# Minibinder recognition of an Actinomycetes NIPSNAP domain-containing protein

The target is a NIPSNAP domain-containing protein from Actinomycetes.

Target sequence: MHVRVTRYRLLPGTTEKAMALVKEHWIPMIRDAEGFRGFELMVSETDELIGILRFQTGDQGLAALEQSREWVFHHFGDLLAQPSEVLMGTIELEAWPTKGPTGS

Starting binder: SVEELREIWERLVLTMPEEHQGRLRRLFEFMVRNPRDGDAPLEEFLAAAEGLTPQELAQLESQFIFVAHALARAANQ

All structures and effects described here come from computation, not from experiment.

## 1. F66L

F66L, in binder helix 4, is expected to hurt relative to the starting design, the first baseline. Leucine touches the same target loop, L80 to P83, as phenylalanine, but binder R73 loses its hydrogen bonds to the backbone of target D78 and L80. The larger ring may seat the helix better against this loop.

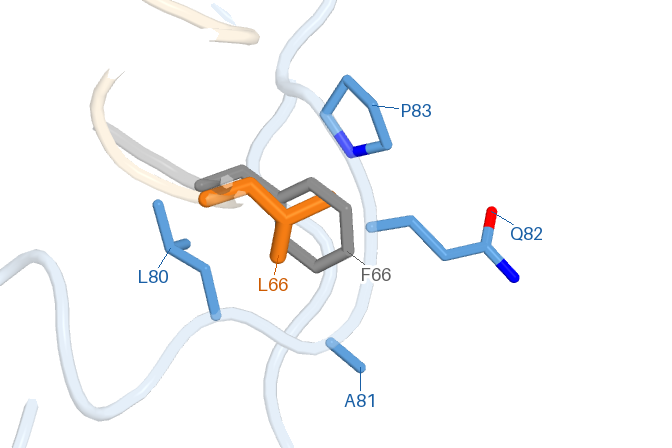
F66L beside target L80 to P83, with the old side chain gray, the new one orange and target residues blue. The close-ups each come from a single predicted structure, whose polar contacts are dashed; the discussion ignores those that don't recur across predictions.

## 2. F66N

F66N also comes out behind in the prediction. The small, polar asparagine reaches target Q82 and P83 but not L80 or A81, and binder R73 again loses its bonds to the target backbone. Both mutants suggest that this loop prefers a broad nonpolar face, and F66 stays.

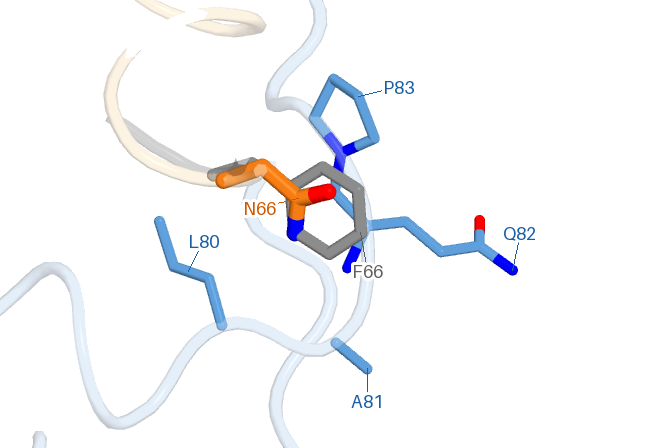
F66N beside target L80, A81, Q82 and P83.

## 3. F64A

The helix 4 mutation F64A underperforms in silico. Alanine still touches F73 on a target helix, but binder A68 loses its contact with that ring while binder F45 gains one. A methyl group probably cannot replace the packing between two aromatic side chains.

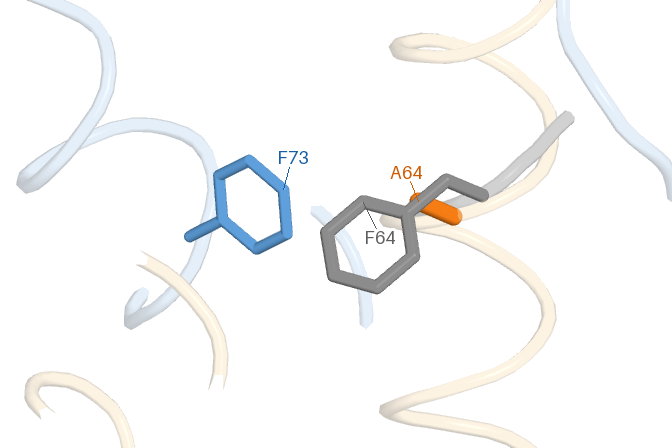
F64A beside target F73.

## 4. G38L

G38L, in helix 3, is predicted to be strongly advantageous. Glycine only grazes target F73 and H74, whereas leucine rests against F73. Binder I65 also gains contact with target F73 and G77. Fuller burial of the F73 ring is the likely benefit, and this mutant becomes the baseline.

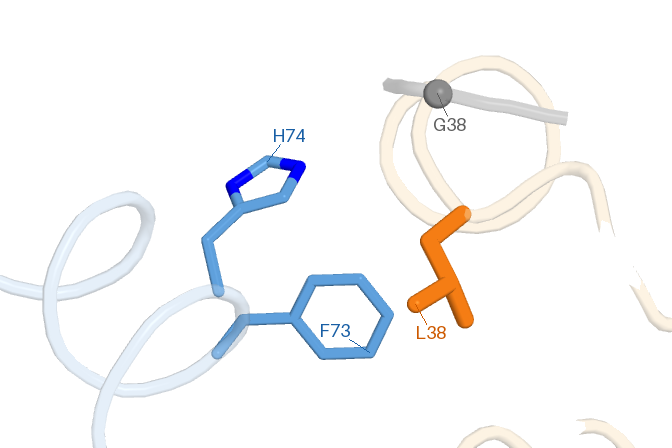
G38L beside target F73 and H74.

## 5. L42E

Against the new baseline, L42E in helix 3 is expected to hurt. Leucine lies against target E70 and F73, while glutamate finds no lasting partner. A carboxylate seems poorly suited to a site bounded by another acid and a nonpolar ring.

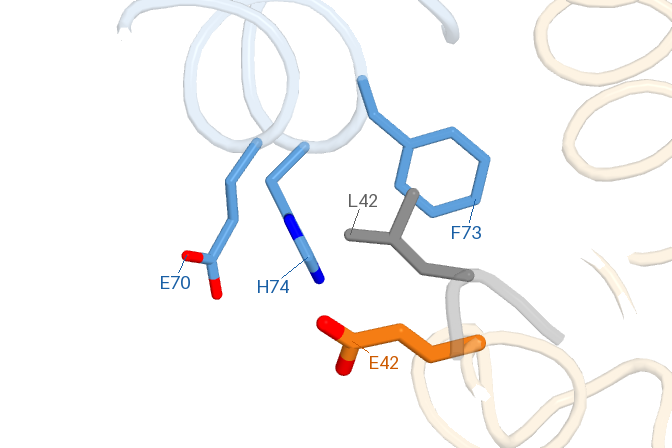
L42E beside target E70, F73 and H74.

## 6. P54E

P54E, in helix 4, makes little difference in the prediction and is not kept. Proline touches target L62, and glutamate instead touches M88 on a target strand. The exchange of one contact for another appears to be roughly even.

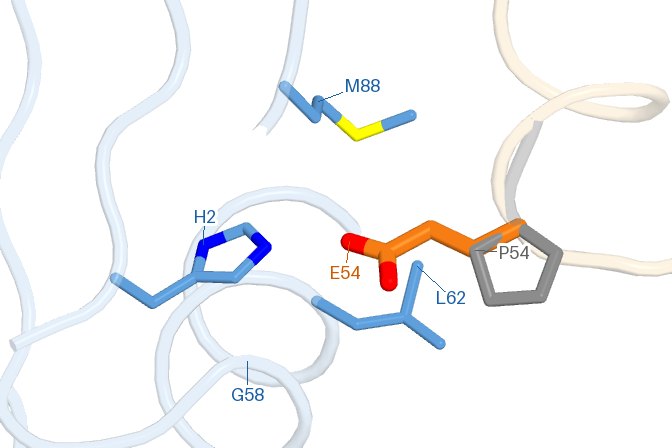
P54E with target H2, G58, L62 and M88.

## 7. L42W, E61S and I65V

Together, L42W, E61S and I65V underperform in silico. Tryptophan adds contact with target R69, but serine gives up the salt bridge to that arginine. Valine, shorter than isoleucine, keeps target F73 and loses G77 and L80. The losses may outweigh the added packing, although this mutant cannot apportion the blame.

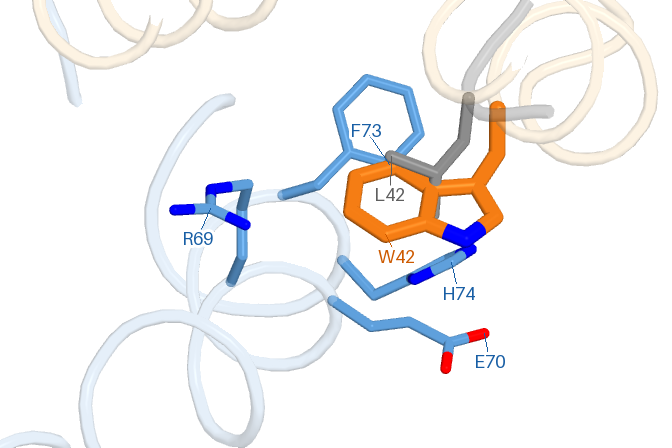
L42W beside target R69, E70, F73 and H74.

## 8. F64A

On the baseline carrying L38, F64A is predicted to be severely damaging. Alanine now scarcely reaches target F73, and binder L42 loses that ring too, although binder P41 gains contact with it. Leucine at 38 evidently cannot stand in for F64.

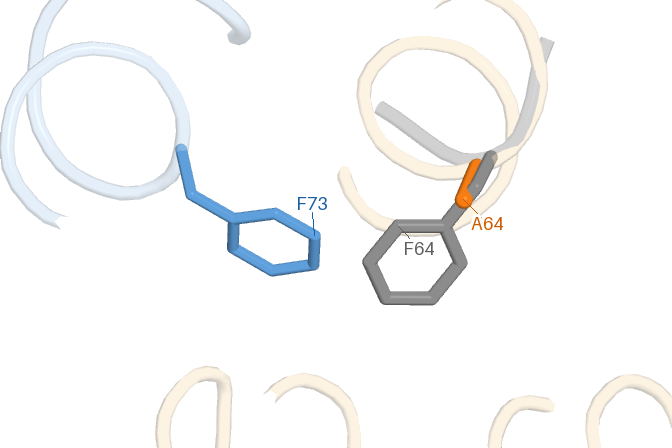
F64A beside target F73.

## 9. D39L

D39L, in helix 3, comes out far behind in the prediction. Aspartate's hydrogen bond to target H74 gives way to leucine packing against target R69, E70 and F73, while binder L42 loses E70 and F73. The new leucine seems to compete for its neighbour's site and shift the binder.

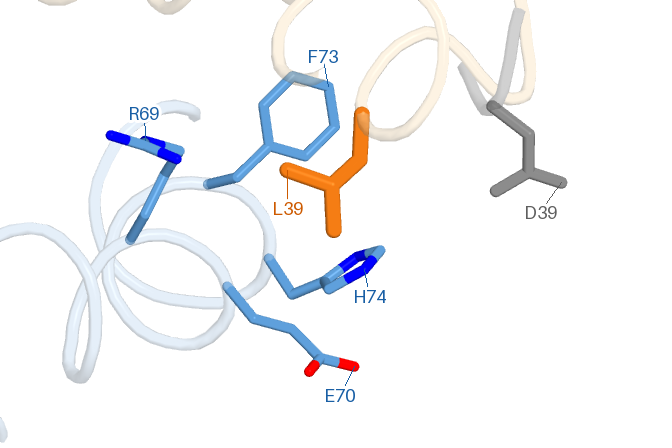
D39L with target R69, E70, F73 and H74, the old binder superimposed on the new pose.

## 10. D39E, F64D and H69Y

Combining D39E, F64D and H69Y is expected to hurt greatly. In the baseline, these positions engage target F73, H74, G77 and D78. The mutant cannot be placed reliably, so its contacts are unknown. Putting a charge beside target F73 is a plausible cause, but the other mutations may contribute.

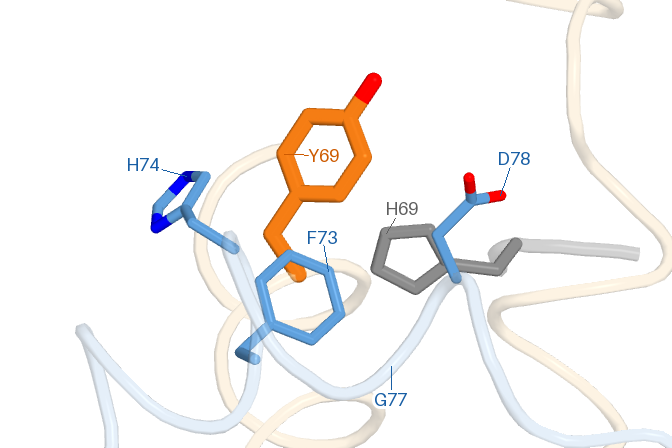
H69Y with target F73, H74, G77 and D78, the mutant superimposed on the earlier design's pose.

## 11. L42Y

L42Y is predicted to be tolerated, without a gain, and leucine stays. Tyrosine keeps target E70 and F73, reaches R69 and donates a hydrogen bond to the E70 backbone. The cost of removing water from its hydroxyl may cancel the benefit of these additions.

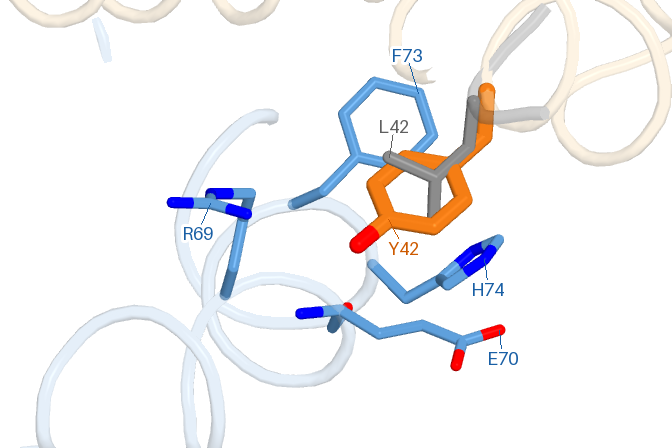
L42Y beside target R69, E70, F73 and H74.

## 12. R23P, D39G and L42F

The mutant with R23P, D39G and L42F comes out level in the prediction and is set aside. Position 23, in helix 2, has no stable target contact before or after. Glycine forfeits the hydrogen bond to target H74, phenylalanine adds target R69, and binder E43 approaches the like charge of target E70. Gains and losses may offset each other.

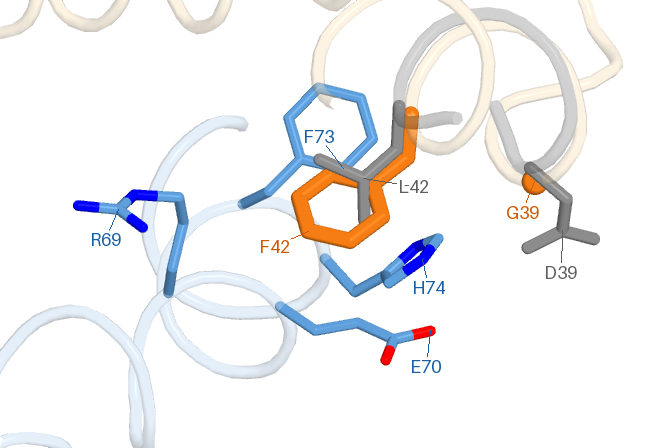
L42F and D39G beside target R69, E70, F73 and H74.

## 13. D39S

D39S is about neutral in silico, so aspartate remains. Serine only brushes target H74, which suggests that the original hydrogen bond is dispensable. The damage from D39L is therefore more likely due to leucine's intrusion than to loss of that bond.

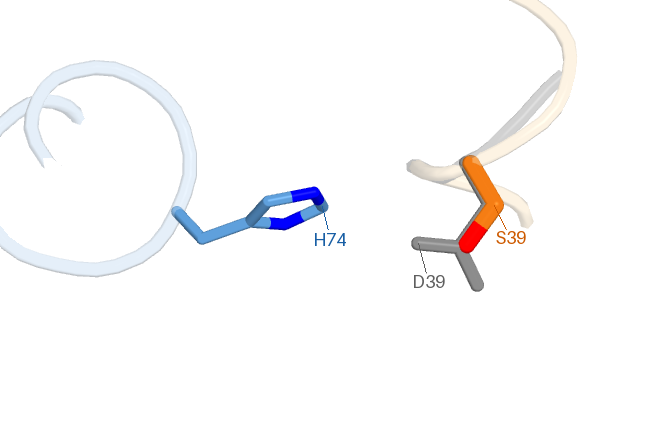
D39S beside target H74.

## 14. G22P, L38P and H69R

G22P, L38P and H69R together are predicted to be highly damaging. Arginine adds a salt bridge to target D78, but proline at 38 trades packing against target F73 for a backbone hydrogen bond to H74. Position 22 makes no lasting target contact in either form. Lost packing or strain from prolines in helices 2 and 3 could be responsible, and the arginine's own effect is unresolved.

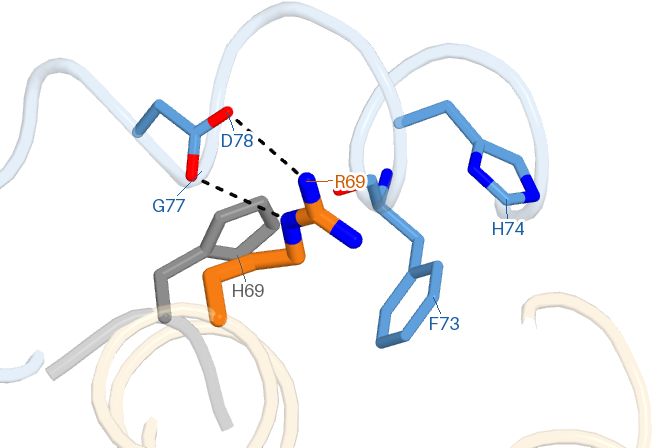
H69R beside target F73, H74, G77 and D78.

## 15. E61S

On its own, E61S in helix 4 comes out behind in the prediction. Glutamate lies along target R69 and pairs with its charge, whereas the short, neutral serine holds no stable contact. This supports a role for the salt bridge and may partly explain mutant 7.

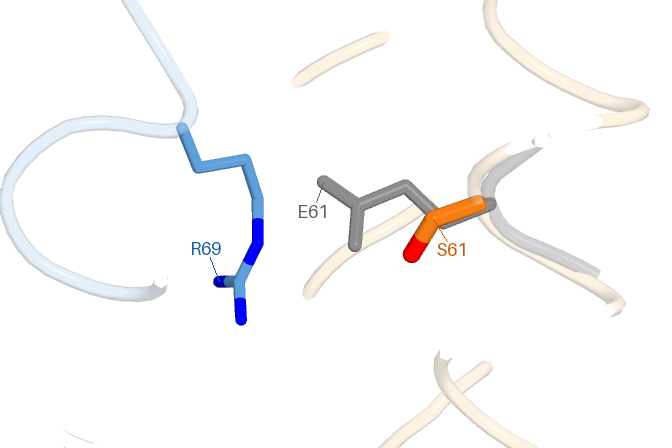
E61S beside target R69.

## 16. I65T

The helix 4 mutation I65T is predicted to be tolerated but brings no advantage and is not adopted. Threonine, branched like isoleucine but smaller and polar, keeps target F73 and loses G77 and L80. Those lost contacts appear to matter little.

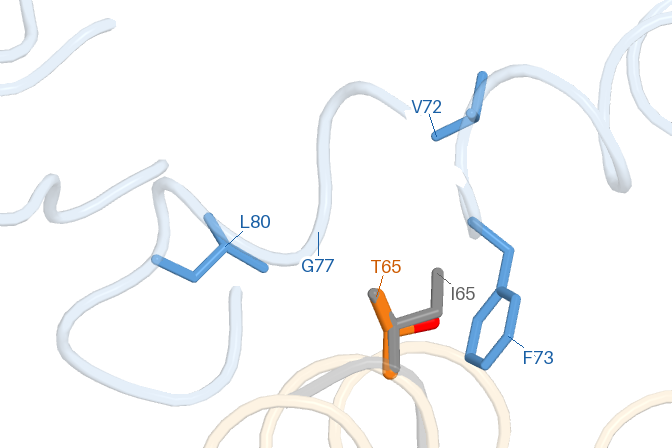
I65T with target V72, F73, G77 and L80.

## 17. L42F

L42F alone is expected to help, and it joins G38L in the baseline. Phenylalanine retains target E70 and F73 and extends to R69, where binder F45 takes over from L46. The ring plausibly offers tyrosine's coverage without a hydroxyl to desolvate. In mutant 12, the accompanying mutations apparently mask this benefit.

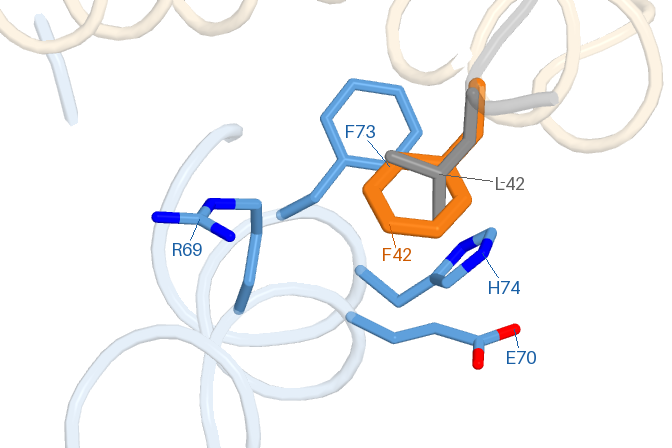
L42F beside target R69, E70, F73 and H74.

## 18. A58L, I65Y and H69L

With A58L, I65Y and H69L, all in helix 4, the binder underperforms badly in silico. The original residues touch target V86, F73, G77 and D78, and histidine forms a hydrogen bond to the F73 backbone, which leucine's side chain cannot do. No trustworthy arrangement emerges for the mutant, so crowding and loss of that bond remain conjectures.

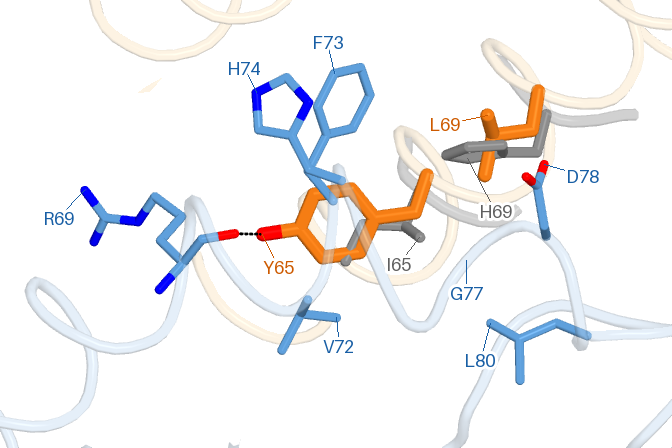
I65Y and H69L with target R69, V72, F73, H74, G77, D78 and L80.

## 19. I8Q, R33E and P41L

I8Q, R33E and P41L together come out ahead in the prediction and are all kept. The original residues, in helices 1, 2 and 3 respectively, make no lasting target contact, and of their replacements only glutamine grazes target P83. Elsewhere, binder S62 gains a hydrogen bond to target S84 and binder Q63 meets P83, while binder R73 loses its bond to the target L80 backbone. These mixed changes do not clearly explain the gain or single out a mutation.

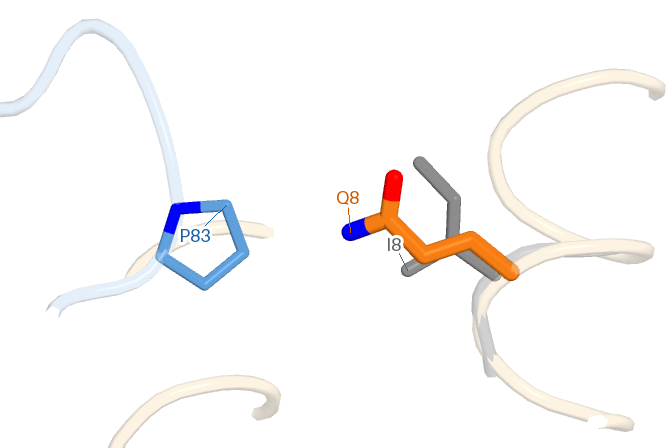
I8Q beside target P83.

## The final design and what the target favors

The best design carries I8Q, R33E, G38L, P41L and L42F. It far outperforms the starting binder in silico, with a confidently modelled interface.

Final binder: SVEELREQWERLVLTMPEEHQGRLRRLFEFMVENPRDLDALFEEFLAAAEGLTPQELAQLESQFIFVAHALARAANQ

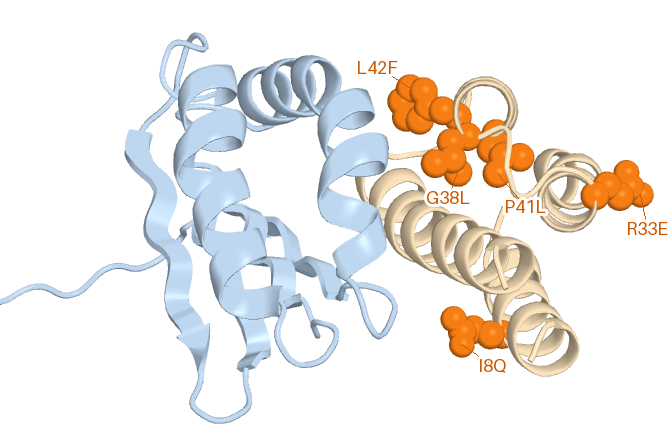
The final complex, with the target pale blue, the binder pale orange and side chains that differ from the start as orange spheres.

The predictions favor a binder whose helices 3 and 4 enclose target F73 in sizeable nonpolar side chains: leucine at 38 and phenylalanine at 42 and 64. On either side, they favor glutamate at 61, paired with target R69, and phenylalanine at 66 against the target loop from L80 to P83. Binder H69 and R73 form hydrogen bonds to the target backbone, although neither is tested alone. Positions 39, 54 and 65 allow some latitude, accepting serine, glutamate and threonine respectively.

The predictions disfavor shrinking binder F64 or F66, removing the acid at 61, introducing one at 42, or placing leucine at 39. Added hydrophobic bulk appears useful where it completes the packing around target F73 and harmful where it displaces a neighbour already there.